# An antibody Fv against a histidine kinase/HSP90-like ATPase domain

The target is a histidine kinase/HSP90-like ATPase domain-containing protein from Chroococcales, possibly a single domain of it: MPSEVLNSPSFPLQFHLQVRTELAALIPVLQWFESHGCPFLPESVLWQCKVALAEGFTNTVRYAHKNLPPTTPIDLELTFSSHSLEIKIWDQGQPFDLQAKLNSPQQDPVAPLEMESDRGLLLMRSLTDTLQYIRTGEGRNCLILQKSF

The starting Fv, with heavy (H:) and light (L:) residues numbered sequentially along each chain and target residues left unprefixed: VH: EVQLQESGPSLVKPSQTLSLTCSVTGDSIALYAWSWIRKFPGNKLEYMGYIFVSDLKNYHPSLKSRISITRDTSKNQYYLQLNSVTTEDTATYYCARYPSQYWGQGTSVTVSS VL: DIVLTQSPATLSVTPGDSVSLSCRASQSVSNHFHWYQQKSHESPRLLIKYIPYPISGIPSRFSGSGSGTDFTLSINSVETEDFGMYFCQQGSLSSFTFGGGTKLEIK

Co-folded model of the target and the binder:
Amino acid sequence: MPSEVLNSPSFPLQFHLQVRTELAALIPVLQWFESHGCPFLPESVLWQCKVALAEGFTNTVRYAHKNLPPTTPIDLELTFSSHSLEIKIWDQGQPFDLQAKLNSPQQDPVAPLEMESDRGLLLMRSLTDTLQYIRTGEGRNCLILQKSF
Amino acid sequence: EVQLQESGPSLVKPSQTLSLTCSVTGDSIALYAWSWIRKFPGNKLEYMGYIFVSDLKNYHPSLKSRISITRDTSKNQYYLQLNSVTTEDTATYYCARYPSQYWGQGTSVTVSS
Amino acid sequence: DIVLTQSPATLSVTPGDSVSLSCRASQSVSNHFHWYQQKSHESPRLLIKYIPYPISGIPSRFSGSGSGTDFTLSINSVETEDFGMYFCQQGSLSSFTFGGGTKLEIK
């Protein structure tokens, strides 16, 4: 018997996309993610990860790359395994203390941009199983989101 | 169960602004993309646009100069505003979760003097 | 913008016939391509999302196929409840557009 049209993939599957530092690039980023995720992810997980990816990408453009040229690349990586997804968003900005921001007490009446950044981080944490931000030895930072399913 | 319901005027005069509200229950509008779609007399559908997280919006190019889609997550509502309407904006207007089976029932809007 | 051209505009058939509805894109689109059905006095109903995947609960006589610029919705053995309008829709990149529709009507 020939194989079924829907073959089980050989995990892990890894995908990479590079875009410019501009908010308009969020549309193709989300479509790229959806195209790769649709065959493997339950619909609720797909949409939760789309929201988390959108918030992480927006934080990179608006905050991490705030003072960098729009031509600065943003690298995105997806790693699918049979029961989990990992999303990496690389930036070239100054690092910040993610855990301090996530663990801050009640939000202050500060500038609206800071409040939106904090809400985005909290949303990413609530929608994923792990959220990490690490500085590499090559002068880049990596936001790492992981969701099991 | 997810439910969407459109509300707003059924009659609007030319040159005025059409304003519609979509009320959503059973789902959080913070988590999905939320659309406005319209059906003209003669059964033609037009995807007007959507709103997503981080103020990401996408509008039909022919409507860009006069359309606005906004949301209020605390009320779990999102809105359509269409400026400078003409009789050619007479249509049934739907709110919908993209892409989904979750559509409102539609609200008929007539633009006439 | 990507233009979707549906053909034929009207398709007259007898129940039991098998038919194919065509949708052609003005440029290559990804699998962000969907088919909708709209019957009189009803909201549109999604049949196929992210071609070729059918929505849970649609009759098995509906199937979607195609890629690039050419897409097809097939209906094996049309039933009386299948008459109505059919629309293709794409959501690639920065725009979302509907095709002009195909009316499926009784011969």

All structures and binding effects here are predicted by computation, and none is measured.

## CDR-H2 and the contacts with E43

Step 1 combines H:S54L and L:Y53Q, and scores above the starting design. In CDR-H2, serine's hydrogen bond to E55 gives way to leucine lying against A54, E55 and T58, which suggests that this helix surface welcomes nonpolar bulk. In CDR-L2, tyrosine only brushes L6 and P39, and glutamine only brushes C38. H:L31, H:Y98 and L:L93 also gain packing. Both edits enter the running best.

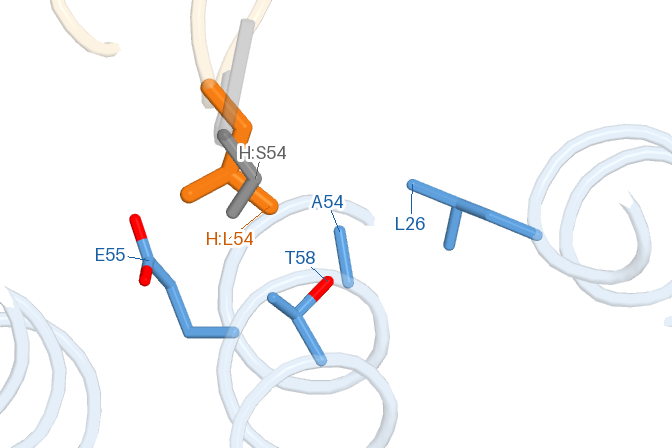
H:S54L beside L26, A54, E55 and T58, with the old side chain gray, the new one orange and target residues blue. Only one of the repeated predictions is pictured each time, with dashes for its possible hydrogen bonds; a bond that most other predictions lack is treated as absent in the text.

Step 2 tries H:R97F with L:L93R, and the modelled interaction gets much weaker. No reliable pose emerges, so the new contacts are unknown. In the running best, H:R97 of CDR-H3 grazes E43, while L:L93 of CDR-L3 rests on I27, L30 and Q31. Removing a positive charge near a glutamate could hurt, as could placing one on a largely nonpolar patch.

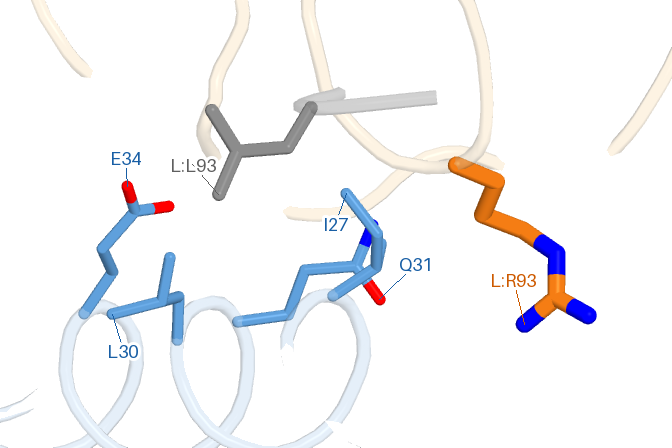
L:L93R overlaid on the earlier design's pose, with I27, L30, Q31 and E34.

Step 3, H:L56M plus H:R97T, scores far below the running best. The complex again cannot be placed with confidence. Methionine replaces a CDR-H2 leucine that sits against I27, a fairly conservative swap. Loss of the arginine is common to this step and the previous one, making it the likelier cause.

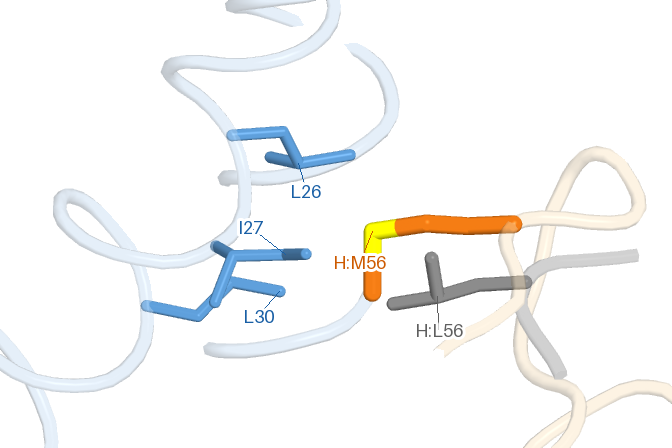
H:L56M near L26, I27 and L30.

With H:A33G and H:L56I in step 4, the modelled interaction gets stronger. Glycine in CDR-H1 gives up most of alanine's contact with W47, but isoleucine reaches L26 as well as I27, perhaps because its branched shape fits these aliphatic neighbours. L:N31 also gains a hydrogen bond to the S35 backbone. The pair is carried forward, although the credit cannot be divided.

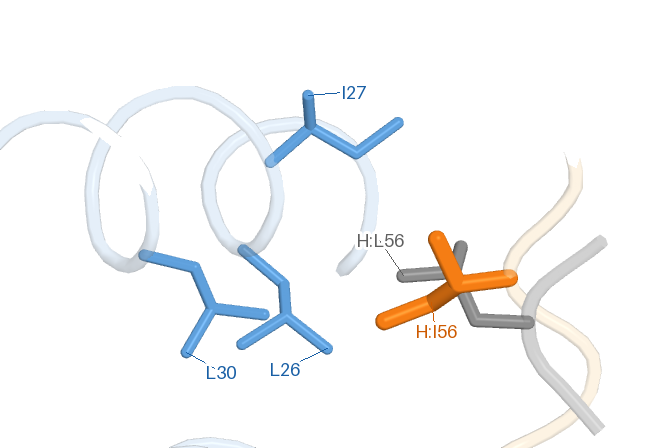
H:L56I near L26, I27 and L30.

## The surface around E34 and W47

Step 5 makes H:Y50F and L:Y50F, and scores below the running best. In CDR-H2, slight contact with W47 and K50 fades away. In CDR-L2, the ring stays against E34 and C38 but loses L46 and, lacking a hydroxyl, its hydrogen bond to E34. That bond is the most plausible cost.

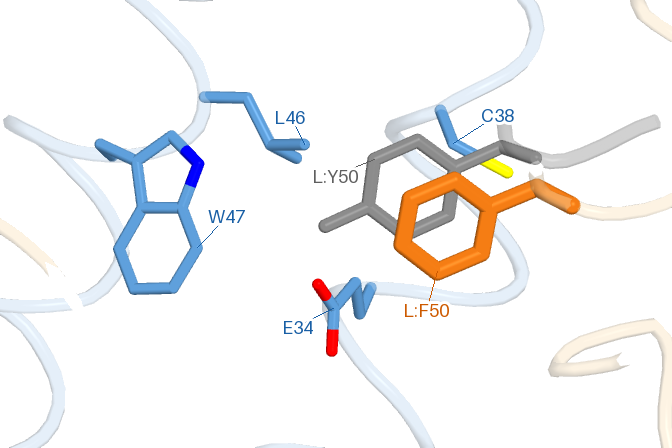
L:Y50F with E34, C38, L46 and W47.

Step 6 pairs H:Y32T with H:Y98H, leaving the modelled interaction far weaker. Both tyrosines, in CDR-H1 and CDR-H3, lean on W47, and the variant has no dependable pose. Smaller replacements probably cover the large indole ring less well.

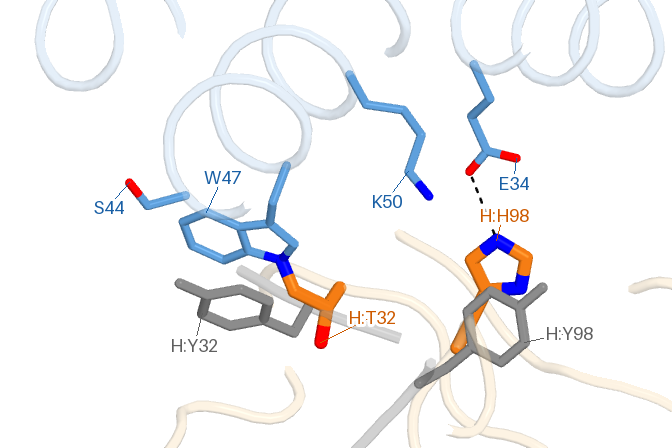
H:Y98H and H:Y32T with E34, S44, W47 and K50.

In step 7, H:R97W and L:S30N score well below the running best. By now H:R97 forms a salt bridge with E43, which tryptophan trades for contact with W47. The CDR-L1 edit merely moves a glancing contact from S35 to Q31. Elsewhere, L:Q53 loses a hydrogen bond to the C38 backbone, and L:L93 leaves I27 and Q31. Aromatic packing appears to be a poor substitute for the charge pair.

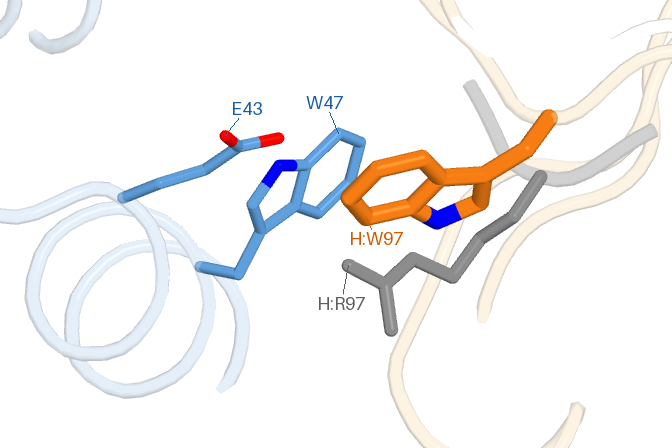
H:R97W with E43 and W47.

## The CDR-H2 tip, CDR-H1 and CDR-L3

Step 8 introduces H:L54G and H:I56P, and the modelled interaction weakens. Glycine abandons A54, E55 and T58 and only skims L26, while proline keeps I27 but loses L26. New hydrogen bonds link H:Y50 to target K50 and L:H32 to E34, but L:Y50 comes away from E34. Reduced nonpolar coverage is a likely cause, and glycine and proline may also alter the loop's shape.

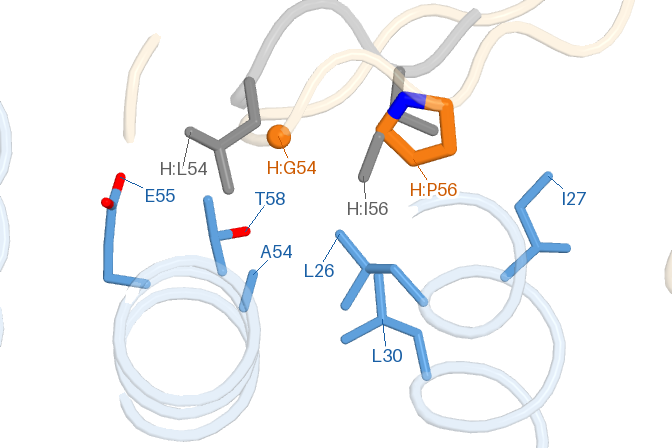
H:L54G and H:I56P with L26, I27, L30, A54, E55 and T58.

H:G33S and L:S92G, in step 9, score above the running best. Serine restores the packing against W47 that glycine had largely lost. CDR-L3 position 92 makes only marginal contact with Q31 before and after, and L:H32 gains a hydrogen bond to the S35 backbone. Either the restored packing or a more flexible CDR-L3 could be responsible. Both edits join the running best.

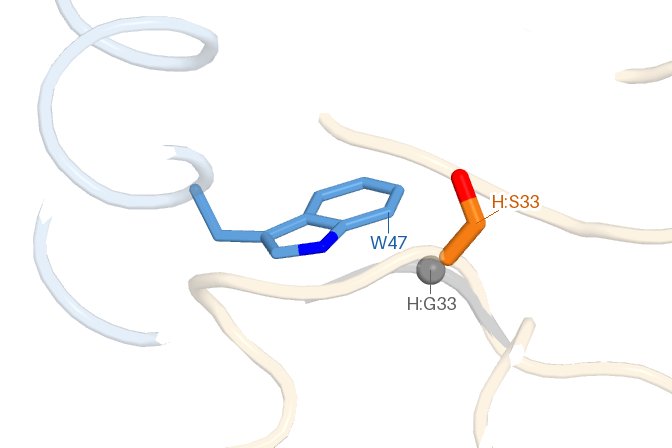
H:G33S beside W47.

## CDR-H3 position 98

Step 10 combines H:Y98W with L:Q53G, and the modelled interaction gets much weaker. Despite its size, tryptophan makes less contact with W47 than tyrosine does. Glycine removes the side chain whose amide can bond to the C38 backbone, and that link disappears. L:N31 also loses its hold on S35. New packing of L:L93 against L30 and K50 apparently cannot compensate.

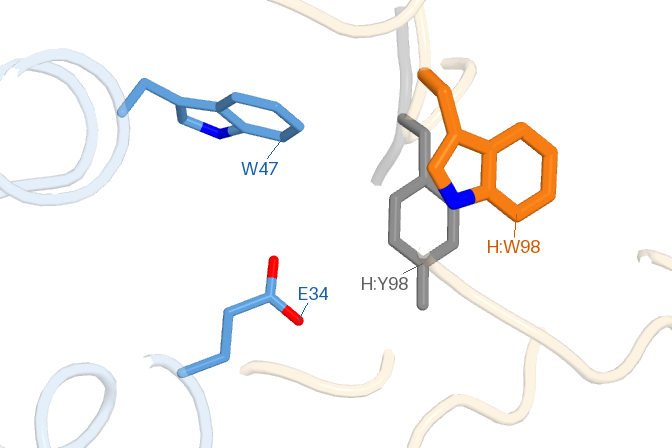
H:Y98W with E34 and W47.

Step 11, H:Y98G with L:G92D, scores far below the running best. Glycine leaves only faint contact with E43 and W47. Aspartate and L:S94 gain hydrogen bonds to Q31, but L:G91 loses its own, and L:N31 loosens from S35. Histidine, tryptophan and glycine at H:98 have all accompanied large losses, suggesting a need for tyrosine's particular fit, though none is tested alone.

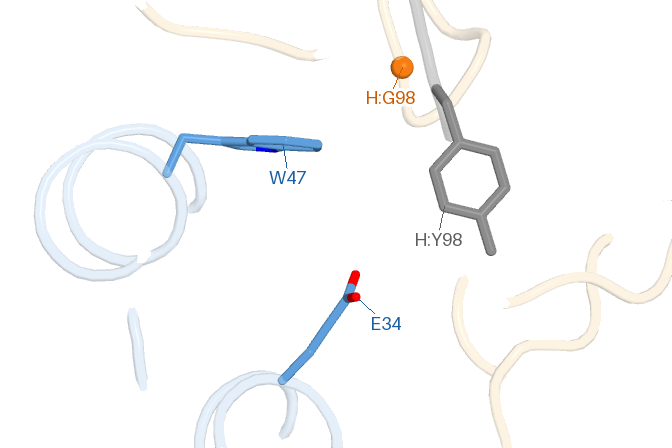
H:Y98G with E34 and W47.

## CDR-H2 position 52

Step 12 makes H:F52W and H:L54N, and the modelled interaction weakens sharply. Tryptophan keeps phenylalanine's contacts with L30, W47, K50 and V51 and adds A54. Polar asparagine, however, only brushes the surface that leucine covers. Farther off, the salt bridge from L:K49 to E43 breaks and H:L31 leaves L127. The loss may reflect poorer packing at position 54, a larger ring nudging the Fv, or both.

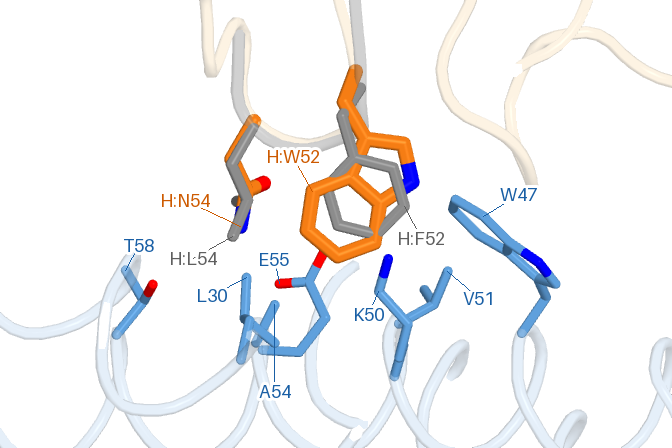
H:F52W and H:L54N with L30, W47, K50, V51, A54, E55 and T58.

In step 13, H:Y32W and H:F52Q score far below the running best. The new tryptophan retains W47 and reaches E43, but glutamine exchanges phenylalanine's broad packing for a hydrogen bond to K50, and the pose shifts. A polar side chain seems ill suited to this mostly hydrophobic site.

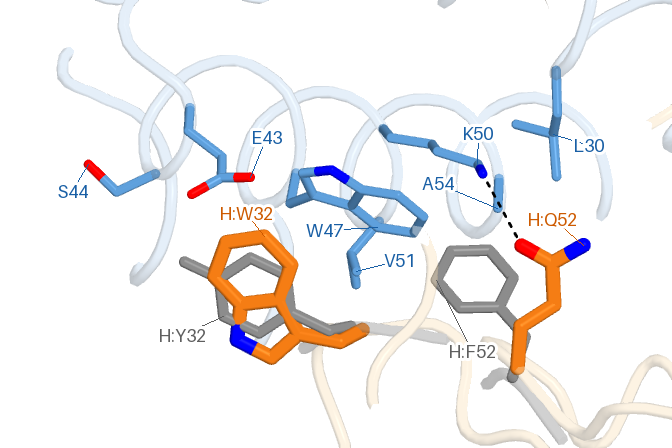
H:F52Q and H:Y32W with L30, E43, S44, W47, K50, V51 and A54.

Step 14 tries H:F52Y with L:S30T, and the modelled interaction is much weaker. No trustworthy pose is found, so contacts cannot explain the result. Since L:S30 is only at the fringe of S35, suspicion falls on the added hydroxyl, which may lack room or a partner among L30, W47, K50 and V51.

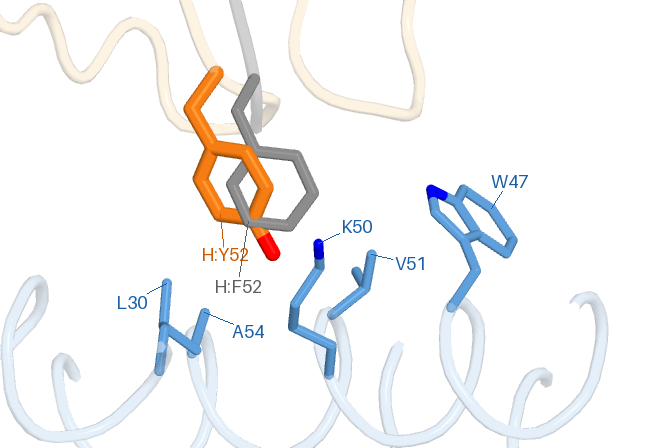
H:F52Y with L30, W47, K50, V51 and A54.

## What the target wants

The best design overall comes from step 9 and carries H:A33S, H:S54L, H:L56I, L:Y53Q and L:S92G. It scores far above the start, with a confidently predicted interface.

Its sequence is: VH: EVQLQESGPSLVKPSQTLSLTCSVTGDSIALYSWSWIRKFPGNKLEYMGYIFVLDIKNYHPSLKSRISITRDTSKNQYYLQLNSVTTEDTATYYCARYPSQYWGQGTSVTVSS VL: DIVLTQSPATLSVTPGDSVSLSCRASQSVSNHFHWYQQKSHESPRLLIKYIPQPISGIPSRFSGSGSGTDFTLSINSVETEDFGMYFCQQGGLSSFTFGGGTKLEIK

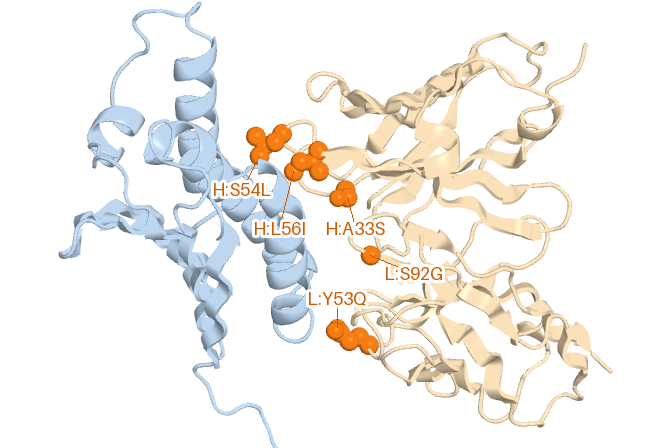
The final complex, with the target pale blue, the binder pale orange and side chains that differ from the start as orange spheres.

Because every step changes a pair of residues, preferences at single positions are inferences. The predictions favor enclosing W47 with phenylalanine at H:52, tyrosines at H:32 and H:98, and a small side chain at H:33. Aliphatic residues suit the neighbouring helix surfaces: H:L54 on A54, E55 and T58, H:I56 on L26, and L:L93 on I27, P28 and Q31.

The polar side of the site favors matched partners. H:R97 and L:K49 supply positive charge to E43, and the L:Y50 hydroxyl bonds to E34. L:N31 and L:H32 hydrogen-bond to S35, L:Q53 to the C38 backbone, and the L:G91 backbone to Q31.

The predictions argue against removing the arginine at H:97, replacing H:F52 or H:Y98 even with another aromatic, and putting glycine or a polar residue at H:54. They also discourage giving up established packing or a salt bridge in exchange for a new contact elsewhere.